Target: MSP domain-containing protein from Puccinia graminis f. sp. tritici

Target sequence (possibly a single domain): MVIPEVDWDGSPEFKATIEELINSGSWGNSQEYHFQNNPSTIEFAAGATVSPGPNPKQISITNKGNQNLEYLMRSQDRSKYLTFKLEPNHQDLIPGDAATVWVRFSEDG

Starting nanobody and first template, numbered sequentially along the chain: DVQLQASGGGSVQAGGSLRLSCVASQNVYNLNAMGWYRQVPGSQRERVALIILSTIDYAGSVEGRFTISRDNAKNSIYLQMNNLKPEDSAVYYCRARTRRQYWGQGTQVTVSS

Computed backbone of the complex, before any changes:
Amino acid sequence: MVIPEVDWDGSPEFKATIEELINSGSWGNSQEYHFQNNPSTIEFAAGATVSPGPNPKQISITNKGNQNLEYLMRSQDRSKYLTFKLEPNHQDLIPGDAATVWVRFSEDG
Amino acid sequence: DVQLQASGGGSVQAGGSLRLSCVASQNVYNLNAMGWYRQVPGSQRERVALIILSTIDYAGSVEGRFTISRDNAKNSIYLQMNNLKPEDSAVYYCRARTRRQYWGQGTQVTVSS
Repeated sequence: MVIPEVDWDGSPEFKATIEELINSGSWGNSQEYHFQNNPSTIEFAAGATVSPGPNPKQISITNKGNQNLEYLMRSQDRSKYLTFKLEPNHQDLIPGDAATVWVRFSEDG
Repeated sequence: DVQLQASGGGSVQAGGSLRLSCVASQNVYNLNAMGWYRQVPGSQRERVALIILSTIDYAGSVEGRFTISRDNAKNSIYLQMNNLKPEDSAVYYCRARTRRQYWGQGTQVTVSS
């Protein structure tokens, strides 16, 4: 089974909204991480990682923890953004070689 | 795939209220960004109200007058629009993000002075 890639959103209105969100109180204290596909794996608290995906120009974000992982990503050139809630024991695939990543964990299900 | 069906548009006089509904074909509590955008002909679609993860964000022009909400049991999101002004006239679109982006068909809101 092939896990489909998550869509980036390059629209100006989504960019503005995500930038406001990452500067908000809920996300404004979150540490930003700079992922580069070669050679990095970034480990977060609570069992989540960002690593190279199984295919070229692909990033994997994996939640091996027991809480929902909420994440925001910004492309390296800052032109496009995405956000997603990733349940325990799930993986998302993101097109690209680099991204800035913000994470937090949620117990709401 | 997620299919979105928006409804609740119509005509009202300035100062009136409308409630827009957007019903999703799948469970909405797993949607990570959902909300409402609006567009007048010849302009870019603009953000009105978004729920992004657990955070609610409103455009400044509607803050205090519009309220976005979600009903997970009915797989729906809503936009309560109060104290409507003629400049709120637009086609309103609901949007949802999962791994893919989905847009509903628009619903027309017309506010007469």

All structures and binding effects here are computational predictions, not measurements.

## Mutant 1

Predicted binding verdict, I52T and T55R in the binder: greatly worsened. In the template, CDR2 residue Ile52 packs against Thr17, Ile18 and Leu21 on a target helix, and the binder's Thr55 also touches Leu21. The mutant has no reliable pose. A smaller, polar side chain and a long, charged one may both suit this largely hydrophobic patch poorly.

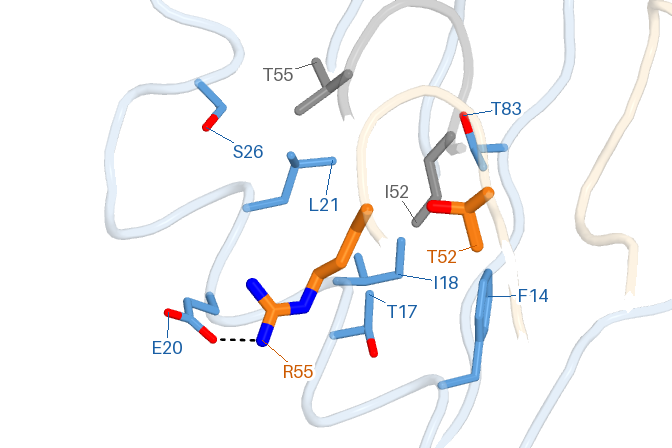
I52T and T55R near target Thr17, Ile18 and Leu21, with old side chains in gray, new ones in orange and target residues in blue. Throughout, dashed lines are the polar contacts of just the one model drawn; the description keeps to bonds found in a majority of the models.

## Mutant 2

Due to R95K and Q101S in CDR3, the predicted interaction is strongly reinforced. Lys95 keeps the arginine's salt bridge to target Asp9 and adds packing against target Phe14. Ser101 hydrogen-bonds to Asp9, whereas the glutamine bonded to the backbone of target Trp8.

The slimmer pair may let the binder settle closer, since its Tyr37, Arg97 and Trp103 gain contacts with target Thr17, Thr83 and Glu13, respectively, though CDR2 loses some packing. Both swaps enter the template.

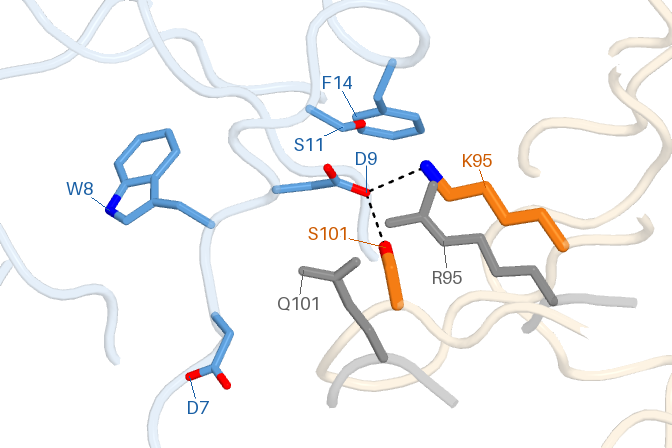
R95K and Q101S near target Trp8, Asp9 and Phe14.

## Mutant 3

The pair S54D and R99Y appears to severely impair predicted binding. Ser54 in CDR2 hydrogen-bonds to target Glu70 and Arg104. Arg99 in CDR3 lies along target Pro4, Val6 and Phe84 and forms a salt bridge with Asp92. No dependable pose emerges for the mutant. Tyrosine cannot make that salt bridge, and aspartate may be repelled by Glu70.

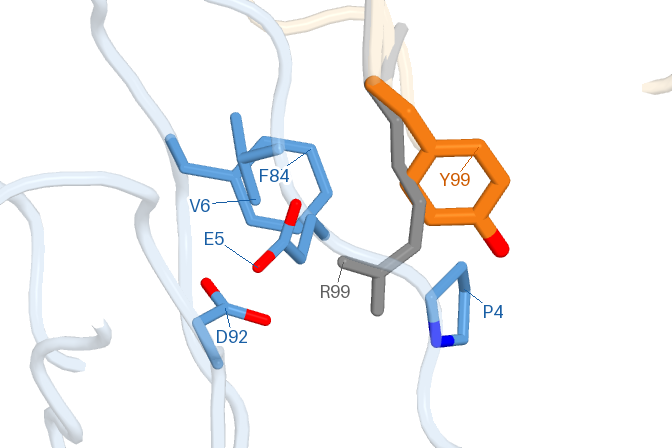
R99Y near target Pro4, Val6, Phe84 and Asp92.

## Mutant 4

Predicted binding verdict, S54K in CDR2 and T98Y in CDR3: worsened. Lys54 gives up the serine's hydrogen bonds to target Glu70 and Arg104 and rests against target Asp108. Tyr98 packs on target Phe84, which the threonine only grazed. That gain apparently does not cover the losses, which include the bond from binder Arg97 to the target's Thr83 backbone.

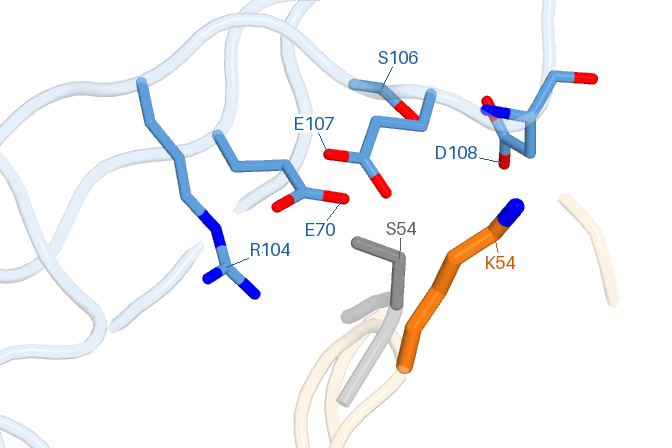
S54K near target Glu70, Arg104 and Asp108.

## Mutant 5

Due to I52P and R97M, the predicted interaction is badly undermined. The template's Ile52 touches target Leu21 and Thr83, while Arg97 in CDR3 hydrogen-bonds to the target backbone at Asp7 and Thr83 and packs against Leu82. The mutant cannot be placed with confidence. Methionine lacks arginine's side-chain hydrogen-bond donors, and proline may distort CDR2.

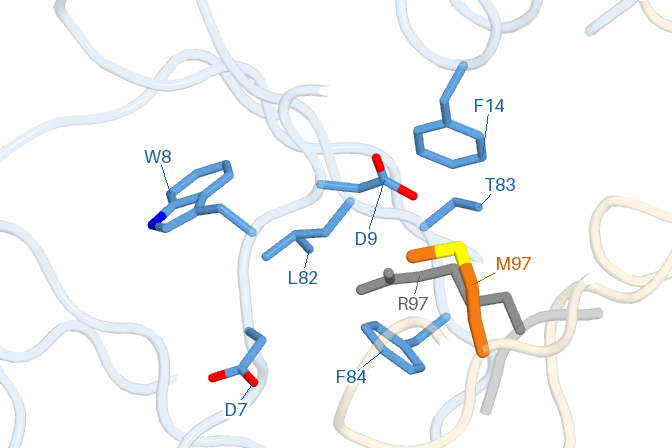
R97M near target Asp7, Leu82 and Thr83.

## Mutant 6

Combining N32T in CDR1 with T98F in CDR3 appears to improve predicted binding. Asn32 touched target Phe84 and bonded to the Lys85 backbone. Thr32 instead hydrogen-bonds to target Thr83 through both backbone and side chain, and packs along the strand from Thr83 to Lys85. Phe98 reaches target Pro4, which Thr98 did not.

Threonine's short, branched shape plausibly suits the strand, and an aromatic ring packs well on proline. Both swaps are carried forward.

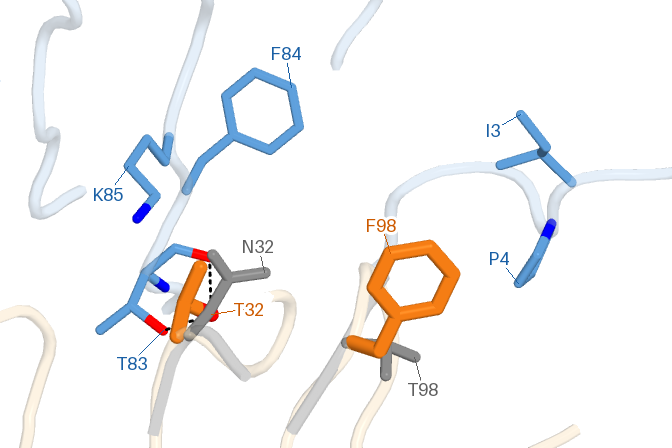
N32T and T98F near target Pro4, Thr83, Phe84 and Lys85.

## Mutant 7

Predicted binding verdict, R97P and R100H in CDR3: greatly worsened. In the template, Arg97 bonds to target Asp7 and Thr83, and Arg100 packs against target Pro4 and forms a salt bridge with Asp7. The mutant yields no trustworthy pose. Proline cannot donate hydrogen bonds and histidine is mostly uncharged, so the hold on Asp7 probably suffers from both sides.

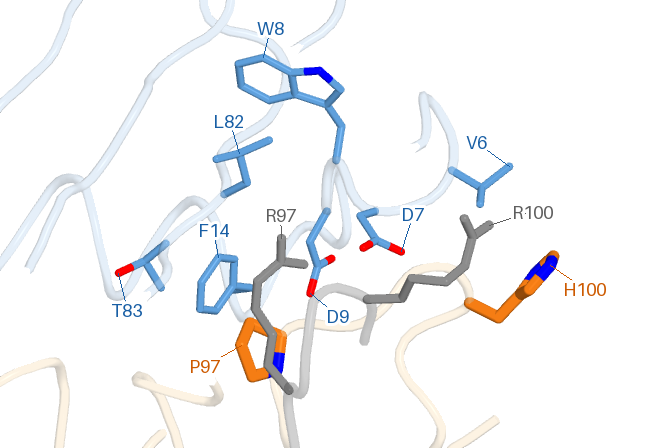
R97P and R100H near target Asp7, Leu82 and Thr83.

## Mutant 8

Due to T32N and A33E in CDR1, the predicted interaction is heavily undermined. Restoring asparagine trades the hydrogen bonds with target Thr83 for the earlier bond to the Lys85 backbone. Glu33 touches target Phe14 as alanine did, but puts a charge against a hydrophobic ring. The result fits a preference for Thr32, though the glutamate could account for much of the drop.

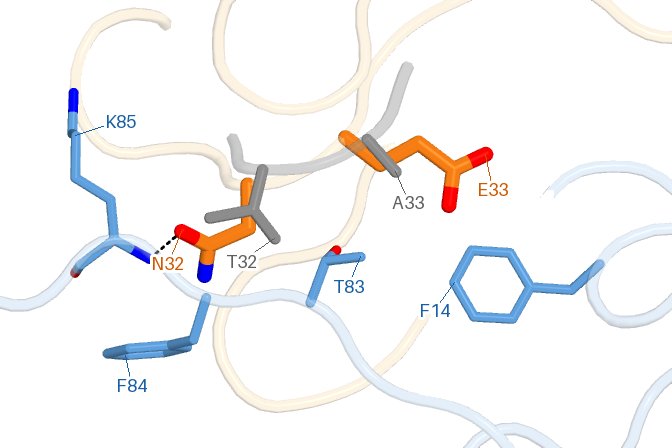
T32N and A33E near target Phe14, Thr83 and Lys85.

## Mutant 9

The CDR3 pair R99L and S101H appears to sharply impair predicted binding. Arg99 spans target Ile3, Pro4, Val6 and Phe84 and pairs with Asp92, while Ser101 hydrogen-bonds to target Asp9. The mutant's pose is unresolved. Leucine lacks arginine's reach and charge, and histidine may be too bulky for the serine's place.

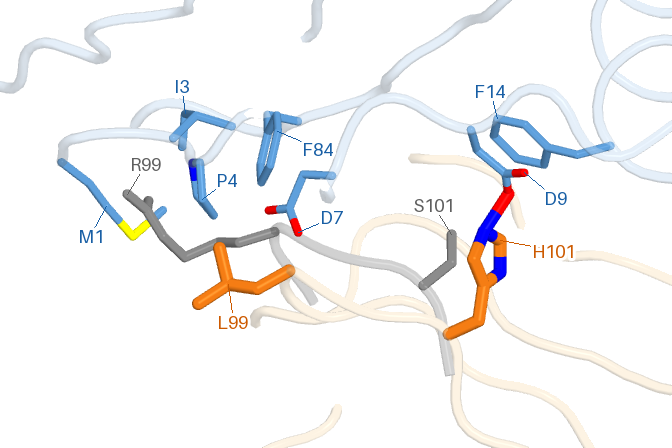
R99L and S101H near target Ile3, Pro4, Asp9 and Phe84.

## Mutant 10

Predicted binding verdict, S54Y and R99I in the binder: greatly worsened. The swaps remove a small CDR2 side chain bonded to target Glu70 and the CDR3 arginine paired with target Asp92. No convincing pose is found. Hydrophobicity alone seems insufficient at position 99, although the large tyrosine could also be responsible.

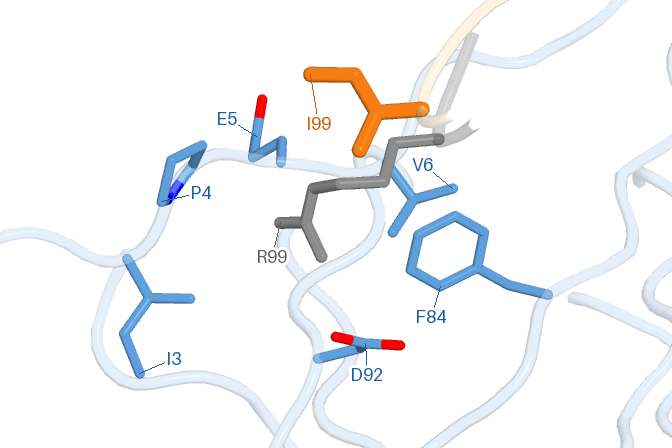
R99I near target Pro4, Val6, Phe84 and Asp92.

## Mutant 11

Due to A33W in CDR1 and S101Y in CDR3, the predicted interaction is severely undermined. Trp33 still touches target Phe14, and Tyr101 keeps a hydrogen bond to target Asp9 while packing against Asp7. However, the framework's Tyr37 loses target Glu13 and Thr17, and binder Thr32 no longer packs on target Thr83. The added bulk may push the binder out of position.

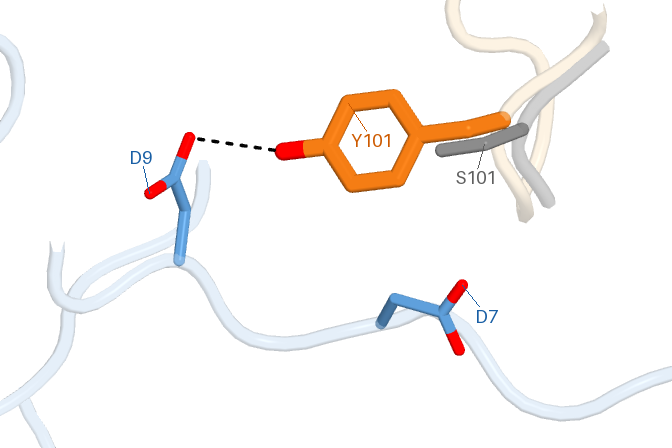
S101Y near target Asp7 and Asp9, with the old binder laid onto the new pose.

## Mutant 12

Pairing I52W with S101Y appears to greatly impair predicted binding. The template's Ile52 fits against target Thr17 and Leu21, and its Ser101 sits against target Asp9. With large rings at both positions, no reliable pose remains. Crowding is a plausible cause, and Tyr101 is shared with the previous mutant, but neither swap is tested alone.

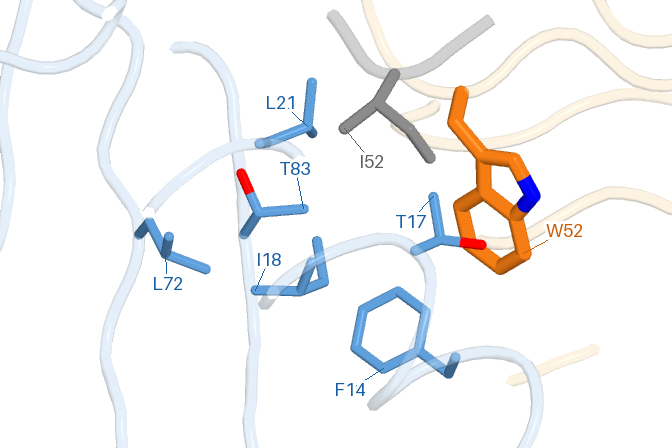
I52W near target Phe14, Thr17, Ile18 and Leu21.

## Mutant 13

Predicted binding verdict, L50V and D57N in CDR2: improved. Val50 keeps the leucine's packing against target Thr17. Asp57 sat close to the like-charged target Glu20, whereas neutral Asn57 packs against target Leu21. Binder Lys95 also gains a salt bridge to target Glu13. Relief of charge repulsion is a likely explanation, though the smaller valine may contribute. Both swaps join the template.

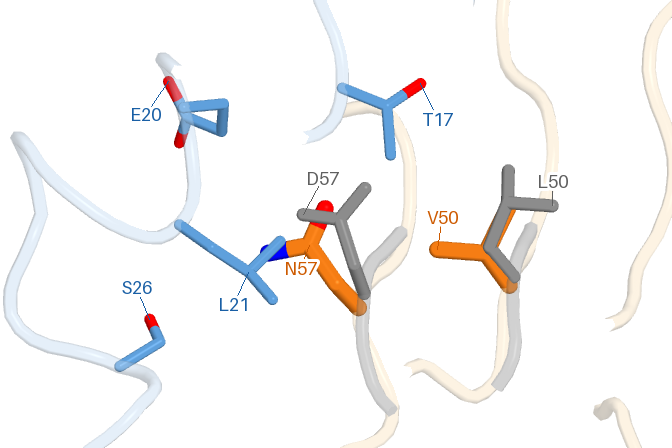
D57N and L50V near target Thr17, Glu20 and Leu21.

## Mutant 14

Due to I56P in CDR2 and K95R in CDR3, the predicted interaction is undermined. Position 56 has no stable target contact before or after, and Arg95 repeats the lysine's bonds to target Asp9, Ser11 and Glu13. These contacts do not explain the decline. Binder Ala33, Val50 and Thr55 lose packing, perhaps because proline reshapes CDR2 or arginine needs more room.

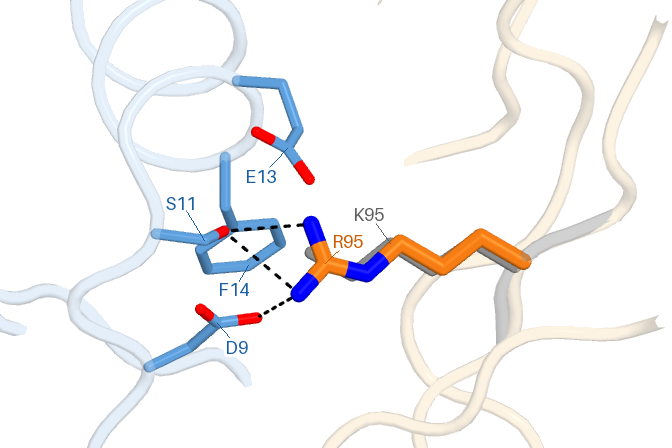
K95R near target Asp9, Ser11 and Glu13.

## Mutant 15

The pair V50Y and F98Y appears to impair predicted binding. Tyr50 in CDR2 still touches target Thr17, and Tyr98 in CDR3 still touches target Pro4, so the larger side chains find no new partners. Binder Ala33, Thr55 and Asn57 lose contacts with target Phe14, Arg104 and Leu21, respectively, suggesting a shift in fit.

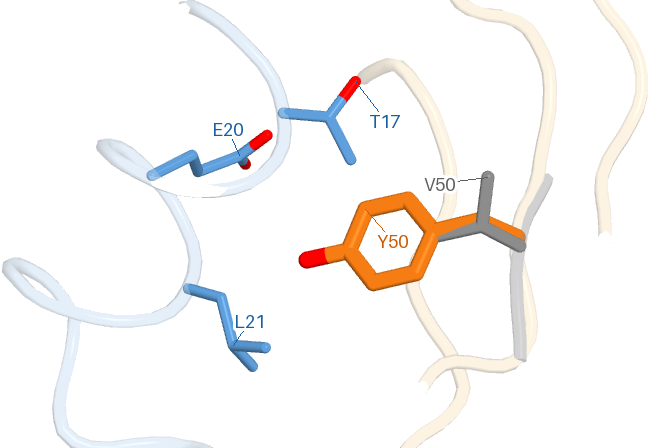
V50Y near target Thr17, Glu20 and Leu21.

## Mutant 16

Predicted binding verdict, T55M in CDR2 and R99T in CDR3: greatly worsened. Met55 keeps the packing against target Ser26 and Trp27 but loses threonine's hydrogen bond to target Arg104. Thr99 retains the backbone bond to target Asp7 and touches Val6 and Phe84, yet loses Ile3, Pro4 and the Asp92 salt bridge. Neighboring binder residues Phe98 and Arg100 also leave Pro4, so Arg99 may help hold this target loop in place.

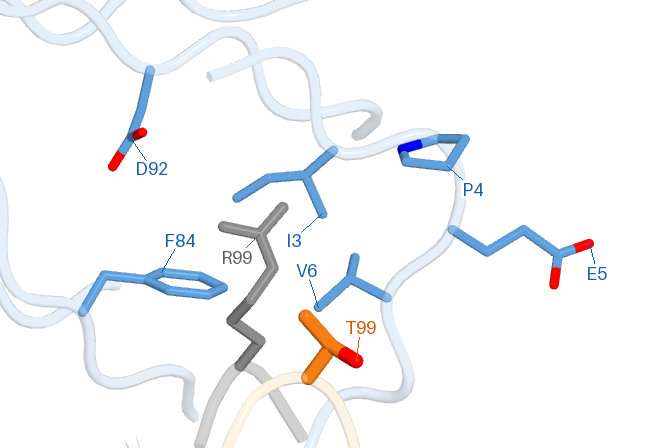
R99T near target Ile3, Pro4, Val6, Phe84 and Asp92.

## Mutant 17

Due to N57Q in CDR2 and R99L in CDR3, the predicted interaction is undermined. Gln57 touches target Leu21 just as asparagine did. Leu99 keeps only target Phe84 from the arginine's wide network, making it the likelier cause. A pose survives here, unlike in mutant 9, though both the template and the accompanying swap differ.

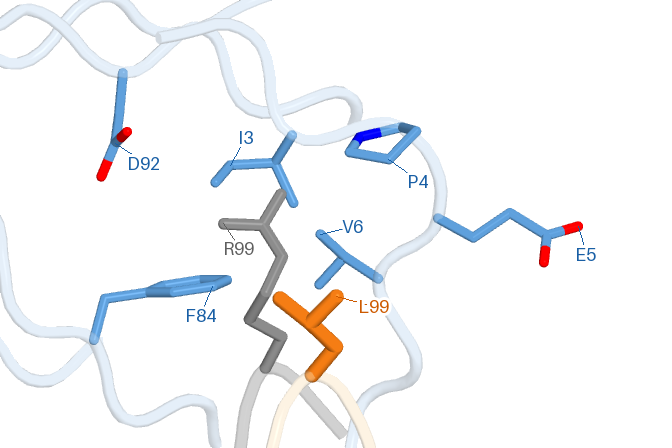
R99L near target Pro4, Val6, Phe84 and Asp92.

## Mutant 18

Combining T55R in CDR2 with R100N in CDR3 appears to strongly impair predicted binding. Arg55 still touches target Trp27, but loses Ser26 and replaces a hydrogen bond to target Arg104 with a probably repulsive approach of like charges. Asn100 only brushes target Asp7, where the arginine packed against both Asp7 and Pro4.

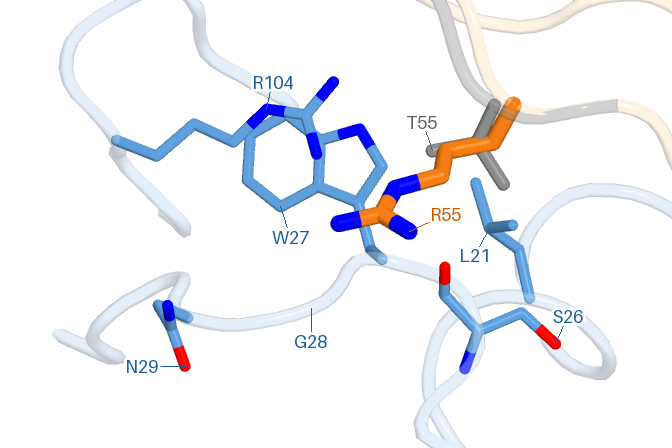
T55R near target Ser26, Trp27 and Arg104.

## Mutant 19

Predicted binding verdict, I52M and S54N in CDR2: greatly worsened. Met52 adds target Phe14 and Ile18 to the isoleucine's contacts with Thr17 and Leu21. Asn54 has no lasting contact, while the serine only skimmed target Glu70 and Asp108. The extra packing may displace other residues, since binder Asn57, Lys95 and Arg97 lose contacts with target Leu21, Ser11 and Thr83, respectively.

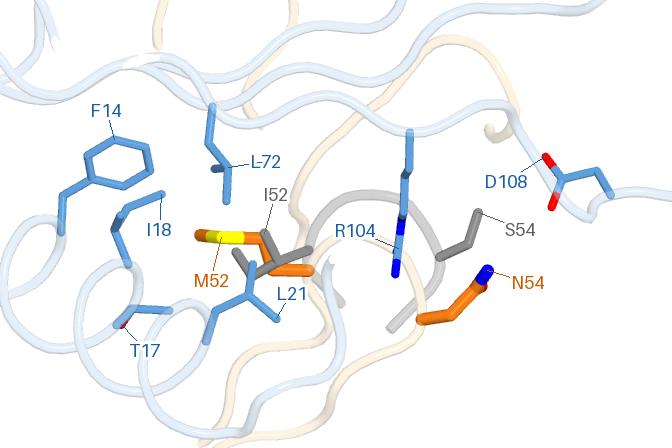
I52M and S54N near target Phe14, Thr17, Ile18 and Leu21.

## Best design and target preferences

Mutant 13 is the best design overall, carrying N32T, L50V, D57N, R95K, T98F and Q101S. It has a confidently modelled interface and is predicted to bind far better than the starting nanobody.

Final sequence: DVQLQASGGGSVQAGGSLRLSCVASQNVYNLTAMGWYRQVPGSQRERVAVIILSTINYAGSVEGRFTISRDNAKNSIYLQMNNLKPEDSAVYYCKARFRRSYWGQGTQVTVSS

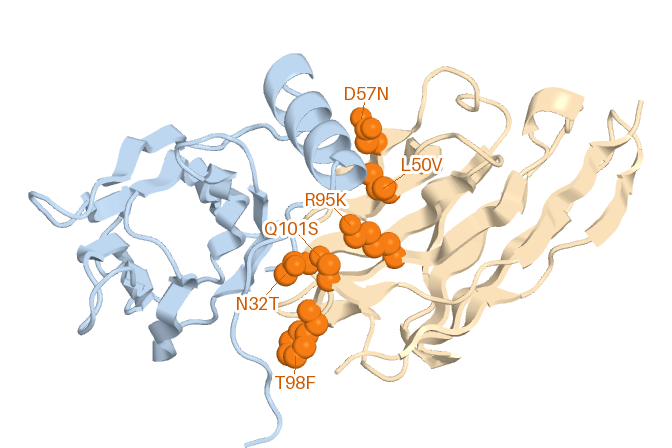
The final complex, with the target in pale blue, the binder in pale orange and side chains that differ from the start as orange spheres.

Because every mutant carries two swaps, preferences at single positions are inferences. The predictions favor a positively charged CDR3 against the target's acidic N-terminal region. Binder Lys95 pairs with target Asp9 and Glu13, Arg97 bonds to the target backbone at Asp7 and Thr83, and Arg99 lies along the target's N-terminal loop to reach Asp92. Binder Phe98 and Arg100 cover target Pro4, and a small, polar Ser101 suits target Asp9.

In CDR1, the predictions favor threonine at position 32 for bonding to target Thr83, and alanine at 33 beside target Phe14. In CDR2, they favor compact hydrophobic residues at 50 and 52 against the target helix, serine at 54, threonine at 55 near target Arg104, and a neutral amide at 57. Framework residues Tyr37 and Trp103 add contacts with the helix.

The predictions disfavor replacing Arg97, Arg99 or Arg100, adding bulk at binder positions 33, 50, 52, 54 or 101, putting proline at 52, 56 or 97, and placing like charges beside target Glu20 or Arg104.